The binder covers a helical surface of the target, the YciF protein, where acidic and polar side chains surround a few hydrophobic ones. It is a 67-residue minibinder that meets this surface mainly through its third helix, with help from its second. All structures and changes in binding here come from a computer model that evaluates predicted interfaces, not from measurement.

Target: METTVKKNAKTRSKKPSGKTGKMENSEFHEFFVDELKDIYWAEKHLVKALPKMKKAATSPELASAFEKHTEETNNHIATLEQVFQLLDEKAQAKKCDAMEGLLKEADGVIEDTDAGTLIRDAGLILAAQKVEHYEIATYGTLIVFAQNMGHNDVAELLQFTLDNEKATDVVLTEIAESYVNEQATAE

Starting binder: NLEAEAKRYLKIIARDDLSNEEKIEIADEMLAILKRTAANTSDLKTQRIAFKYRRILVAIKSKLRNQ

Modelled complex:
């Protein structure tokens, strides 16, 4: 009795041709979806934290940046929800330890500084840029994963968010550089 | 008006006399406009509209590529 043979030997060699852009259920697909659930948690918690950071900000420029980014983060959440739909996956948040830690640090800045001070604003900018760089790294990597899996529509959606996060980081840098000038003037 | 322009592009894409490739090109033209507008605006409503229509146009392109 030789080996049991499946009659589908000719179909076994078919590699996915990318015909739908939908991923088969695989270990890498599950890893990718878990990372999407992680950043989804991160965005949903960031959007809740940003109004508090706006309220705490001393500088009108910084408060405006946090207000703008609150709306941008709502756009990022809606974009991730479309990504889940394109992947035929449920939009579930999975706790992001990194963002939780970053948001705890932002809360610590508020707790440890006085309202109306420039030191509070400096601390808030530091916390916010750490958040932006975490998101830039995450979205940049997820875009490459999506491209490698043949999900170019997903990659295009995630690129919208990455571009927006990079622009926010530039704005925060510009505000931070103006603090240096203000401190120099005060001396 | 950005939303009116996006809706005009959607009407053109809905026409039966265009190939899928032509529809994708038109979608990409509007996506470029939406990207530039989002990058250059300080108006939150305009930014929300730009993100909304970017998502719609990507979904349309995905369907056109899949037949």

Each step alters the working design, the best one so far.

## Step 1

What does R48E+R55M do to the starting binder?

It brings a large predicted loss, and the model cannot place the variant reliably. In the binder's third helix, Arg48 forms a salt bridge with target Glu71, while Arg55 lies against target Ala78, Thr79 and Gln82. Glutamate may repel Glu71, and methionine lacks arginine's polar tip, but their effects cannot be separated.

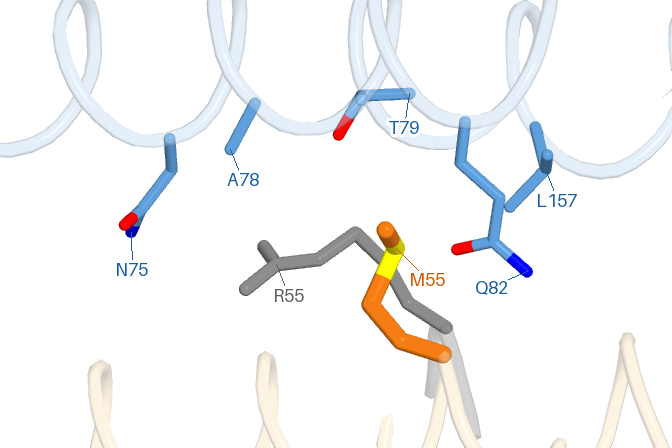
R55M near target Ala78, Thr79 and Gln82, with the old side chain gray, the new one orange and target residues blue. Only one of the repeated predictions is pictured each time, with dashes for its possible hydrogen bonds; the text counts only contacts that most of the models share.

## Step 2

How does R55V fare alone?

It is predicted to diminish binding sharply, leaving no dependable docking. Short, branched valine probably cannot span target Ala78, Thr79 and Gln82 as arginine does.

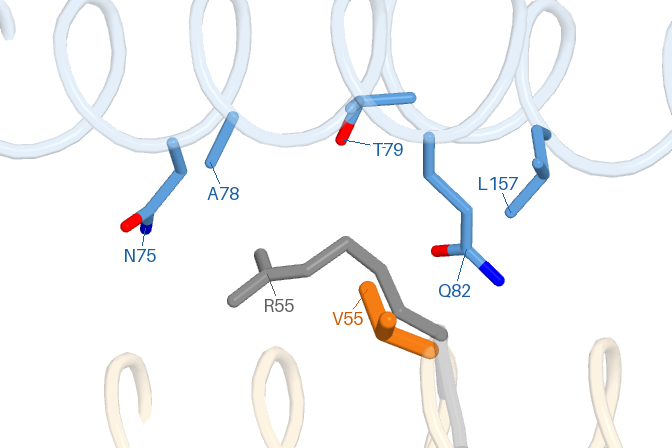
R55V beside target Ala78, Thr79 and Gln82.

## Step 3

What follows from Q47N+F51T?

The predicted loss is large. Binder Gln47 rests on target Glu72, and binder Phe51 sits among target Asn75, His76, Phe160 and Asn164. Both substitutions shorten third-helix side chains, but without a trustworthy placement the cause stays uncertain.

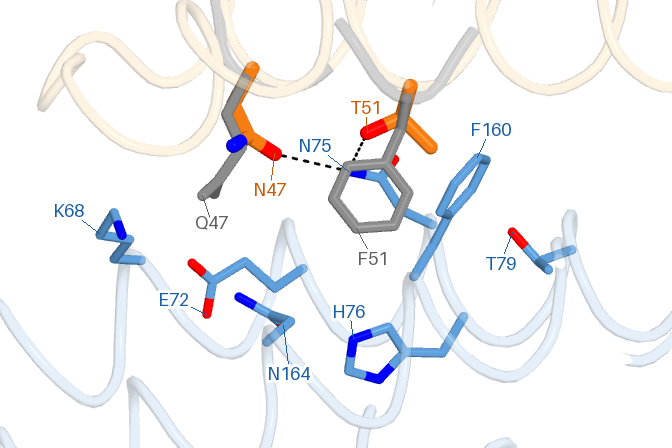
Q47N+F51T with target Glu72, Asn75, His76 and Phe160.

## Step 4

And Q47K+K61H?

This pair is predicted to diminish binding greatly, and the binder's position becomes uncertain. Lysine might seem suited to target Glu72, but mostly neutral histidine probably forfeits binder Lys61's salt bridge to target Glu156. Either substitution could be responsible.

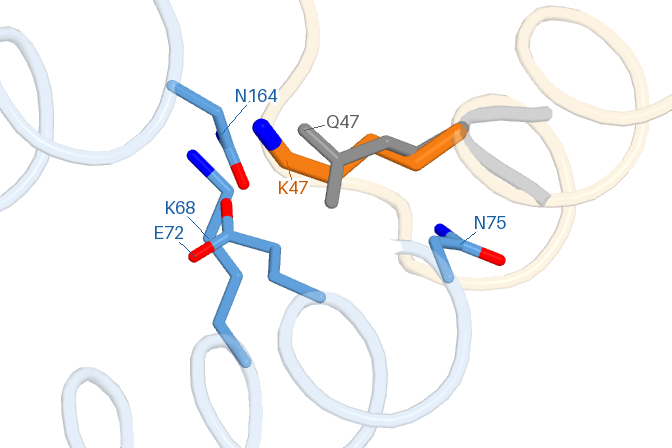
Q47K laid onto the earlier design's pose, near target Lys68 and Glu72.

## Step 5

What happens with R54Q+S62H?

The result is a predicted gain, and both substitutions enter the working design. Binder Gln54 leans on target Phe160, as arginine did. Binder His62 keeps serine's hydrogen bond to target Asp153, and its larger ring reaches target Leu86. Meanwhile binder Phe51 trades target His76 and Asn164 for Glu72. Neither substitution can claim the gain alone.

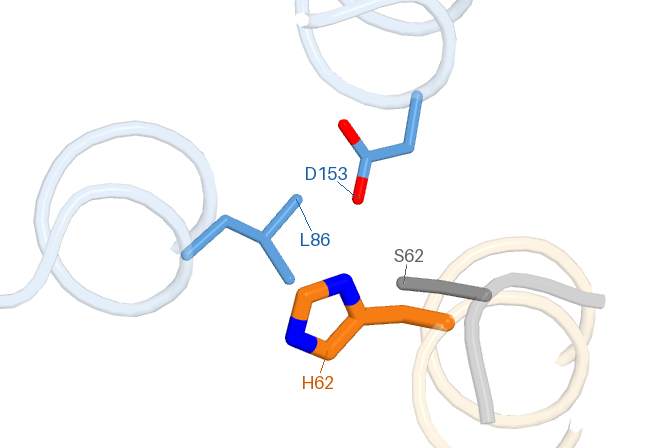
S62H with target Leu86 and Asp153.

## Step 6

Where does R48H+R55L lead?

To a large predicted loss, with no reliable arrangement of the complex. The binder gives up the arginine that pairs with target Glu71 and the one lying along target Ala78 and Gln82. Shedding positive charge may be costly against this acidic surface.

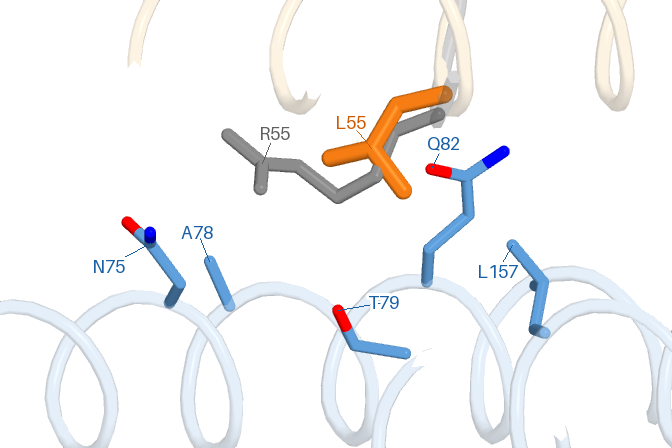
R55L near target Ala78, Thr79 and Gln82.

## Step 7

What is the effect of Q47I?

It is predicted to boost binding and is carried forward. In the working design, Gln47 touches target Lys68 and hydrogen-bonds to target Glu72. Isoleucine keeps only the Lys68 contact, plausibly suiting that lysine's hydrocarbon stem. The binder also seems to settle: Thr41 gains a backbone hydrogen bond to target Lys68, Phe51 regains target Asn164, and His62 presses against target Asp153.

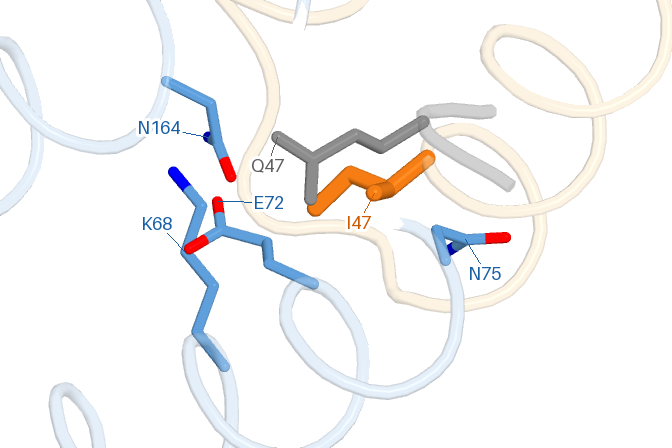
Q47I beside target Lys68 and Glu72.

## Step 8

How about R48N+F51T?

There is a predicted loss. Binder Asn48 hydrogen-bonds to target Asn75 in place of the salt bridge to target Glu71. Binder Thr51 still touches Asn75 but misses target His76 and Asn164, which the ring reached. Either change could contribute.

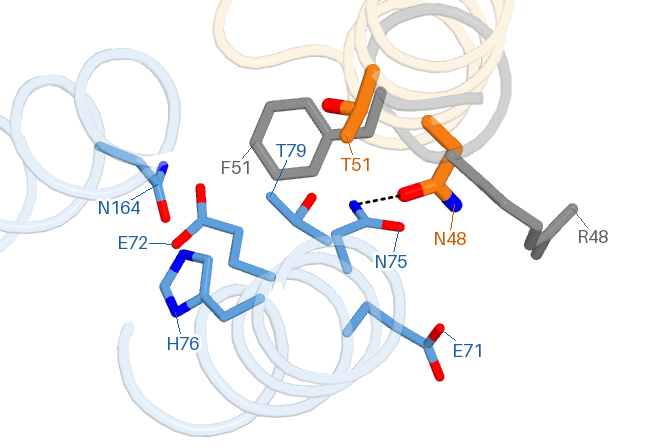
R48N+F51T with target Glu71, Asn75, His76 and Asn164.

## Step 9

What does F51T+R65K bring?

A large predicted loss. Binder Thr51 hydrogen-bonds to target Asn75 but lacks the ring's other contacts, and binder Val58 and His62 lose their packing against target Asp153. Neither residue at binder position 65 holds a steady contact. All three variants with Thr51 fare worse, perhaps because threonine suits a helix poorly, though it is never tested alone.

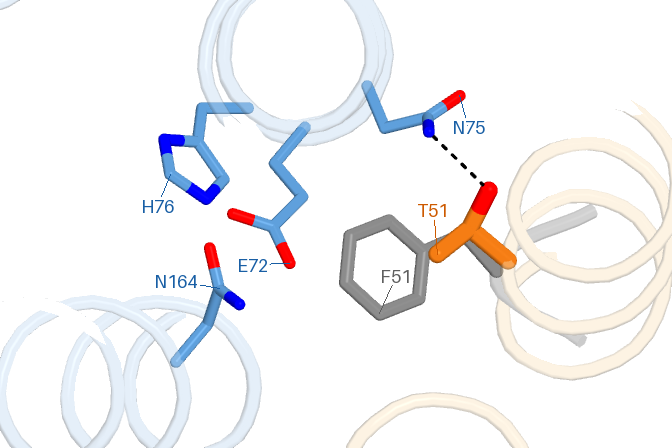
F51T near target Asn75, His76 and Asn164.

## Step 10

How does L31I+R65Y compare?

Predicted binding is about level, so the working design stays. In the binder's second helix, Ile31 meets target Phe160 as leucine does, one hydrophobic side chain standing in for another. Binder Tyr65 finds no lasting partner.

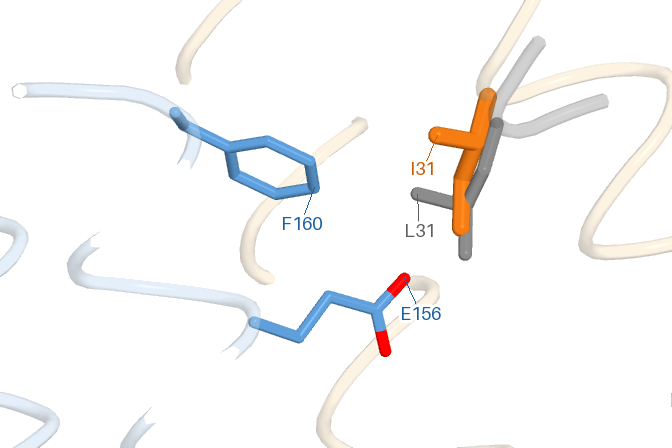
L31I with target Glu156 and Phe160.

## Step 11

What if the pair is L31I+A59G?

This combination is predicted to boost binding, and both substitutions are kept. Binder Ile31 still meets target Phe160, position 59 in the third helix only grazes target Gln82 either way, and binder Lys35 loses its salt bridge to target Asp163. These contacts do not explain the gain. Step 10 points toward Gly59 without isolating it.

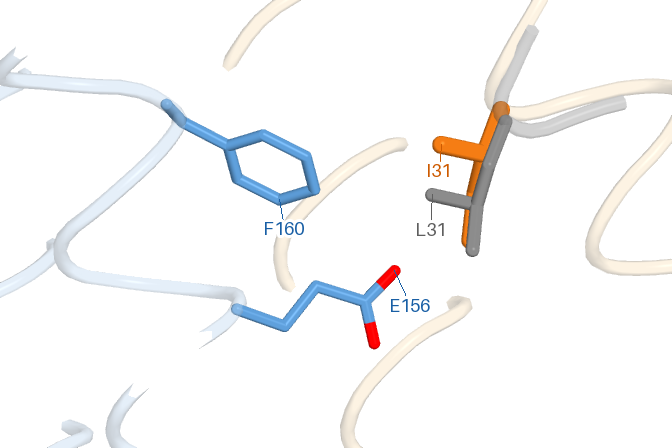
L31I beside target Glu156 and Phe160.

## Step 12

What comes of Q54L+K61H?

A steep predicted loss follows. Binder Leu54 touches target Leu157 as well as Phe160, but binder His61 loses the salt bridge to target Glu156. Other binder contacts shift: Lys35 takes up Glu156 as Val58 leaves it, and Ala38 replaces Ile31 on Phe160. Together with step 4, this suggests that Lys61 matters.

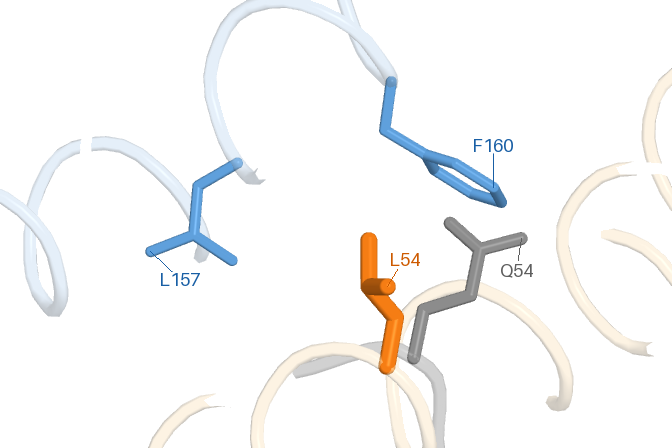
Q54L with target Leu157 and Phe160.

## Step 13

What does the reversal H62S do?

It leaves predicted binding essentially unchanged, and His62 stays. Serine gives up target Leu86 but retains the hydrogen bond and packing with target Asp153. The Leu86 contact therefore looks dispensable.

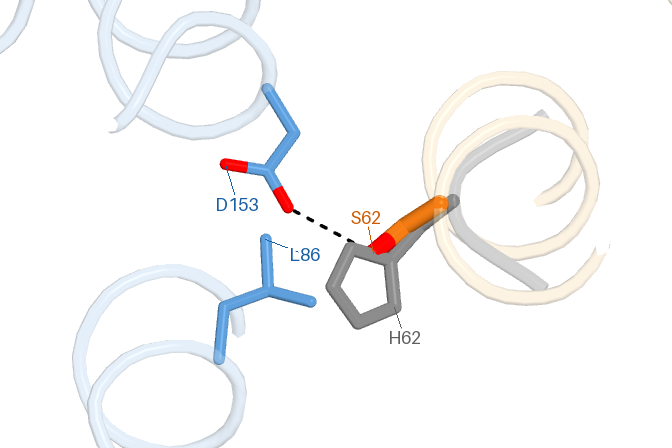
H62S near target Leu86 and Asp153.

## Step 14

How does the binder respond to R55W?

Tryptophan is predicted to diminish binding severely, and no credible docking emerges. By now binder Arg55 hydrogen-bonds to target Asn75 while stretching across target Ala78, Thr79 and Gln82. A rigid, bulky ring probably cannot mimic that flexible stem and polar tip.

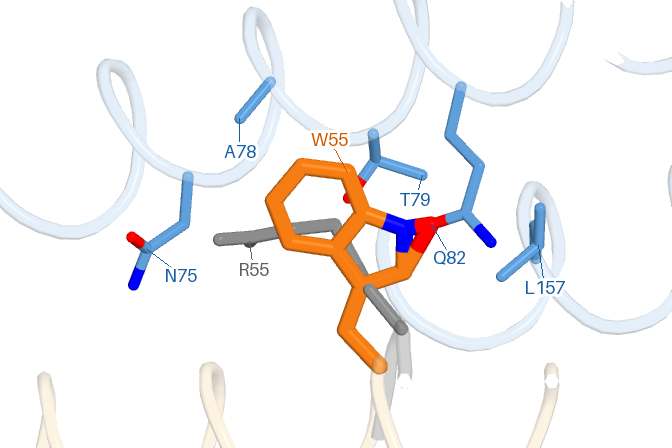
R55W among target Asn75, Ala78, Thr79 and Gln82.

## Step 15

What about N40V+R48N?

The pair yields a predicted gain and joins the working design. Binder Asn48 exchanges the salt bridge for hydrogen bonds to both target Glu71 and Asn75, a role suited to its amide. Position 40, in the binder's second helix, has no steady contact before or after, though it could act indirectly. The result casts further suspicion on Thr51 in step 8.

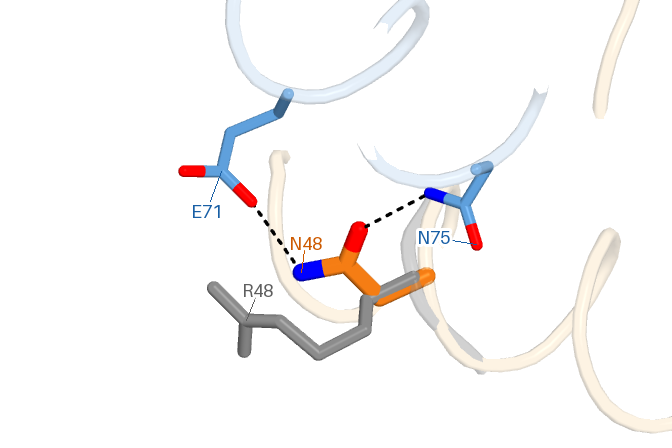
R48N with target Glu71 and Asn75.

## Step 16

What results from R55L+G59A?

The predicted loss is large. Binder Leu55 preserves the packing on target Ala78, Thr79 and Gln82 and the backbone hydrogen bond to Gln82, but its side chain cannot bond to target Asn75. Binder Asn48 also lets go of target Glu71, and binder Val58 of target Phe160. Packing alone seems insufficient at position 55, although restoring Ala59, which just brushes Gln82, may share the blame.

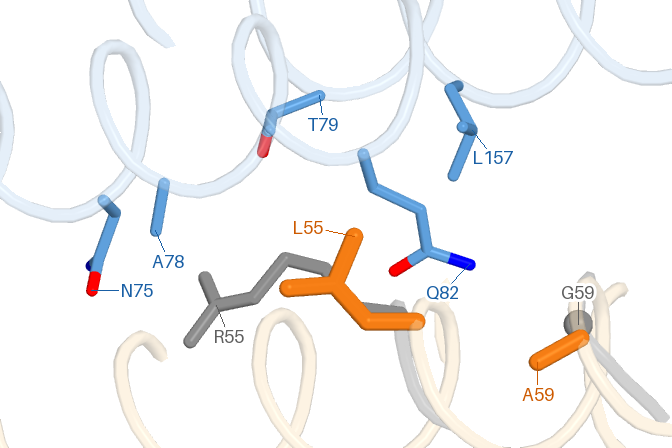
R55L+G59A near target Asn75, Ala78, Thr79 and Gln82.

## Step 17

How does S42T+F51A turn out?

Predicted binding holds about steady, and the pair is not adopted. Binder position 42, in a loop, skims target Lys68 either way. Binder Ala51 keeps target Asn75 but loses Asn164, and binder Arg55 loses its hydrogen bond to Asn75. Neither the ring nor that bond appears essential here, so smaller size alone is unlikely to explain the Thr51 results.

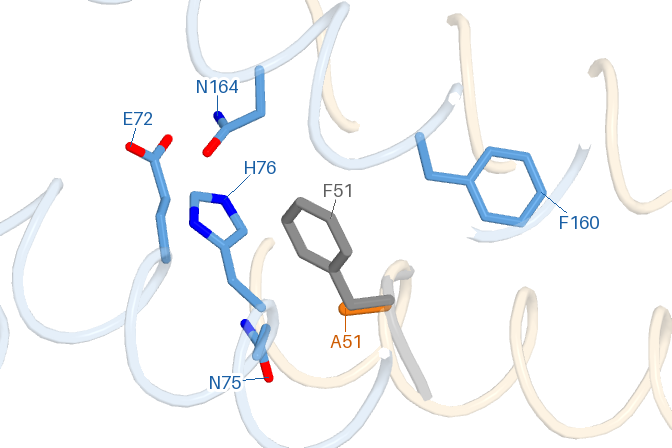
F51A with target Asn75, Phe160 and Asn164.

## Step 18

What does K7Q+K45G do?

No appreciable change in binding is predicted, and the working design stands. These positions, in the binder's first and third helices, make no sustained target contact before or after, which probably explains the tolerance.

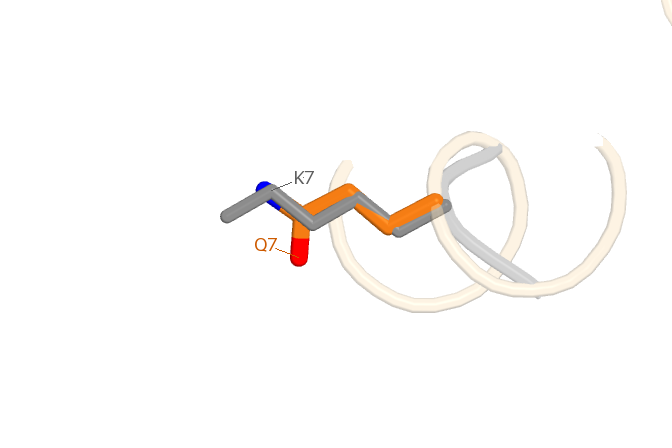
K7Q, with no target residue close enough to be drawn.

## The resulting design

The best design comes from step 15 and carries L31I+N40V+Q47I+R48N+R54Q+A59G+S62H. It shows a large predicted gain over the start, with a confidently modelled interface.

Final binder: NLEAEAKRYLKIIARDDLSNEEKIEIADEMIAILKRTAAVTSDLKTINIAFKYQRILVGIKHKLRNQ

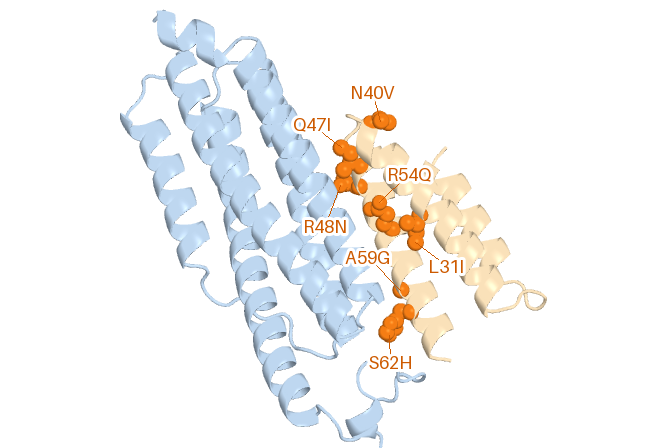
The final complex, with the target pale blue, the binder pale orange and side chains that differ from the start as orange spheres.

What does this target want from a binder?

The predictions most clearly favor arginine at binder position 55, spanning target Asn75, Ala78, Thr79 and Gln82. They also favor isoleucine at 47 against target Lys68 and, from paired substitutions, asparagine at 48 between target Glu71 and Asn75 and lysine at 61 opposite target Glu156. Binder Ile31, Gln54 and Val58 cover target Phe160. Histidine or serine at binder position 62 supplies a hydrogen bond to target Asp153, which also pairs with binder Arg65 in the final model, and phenylalanine or alanine serves at 51.

The predictions disfavor hydrophobic replacements for binder Arg55 and, less certainly because they appear only in pairs, threonine at 51 and histidine at 61.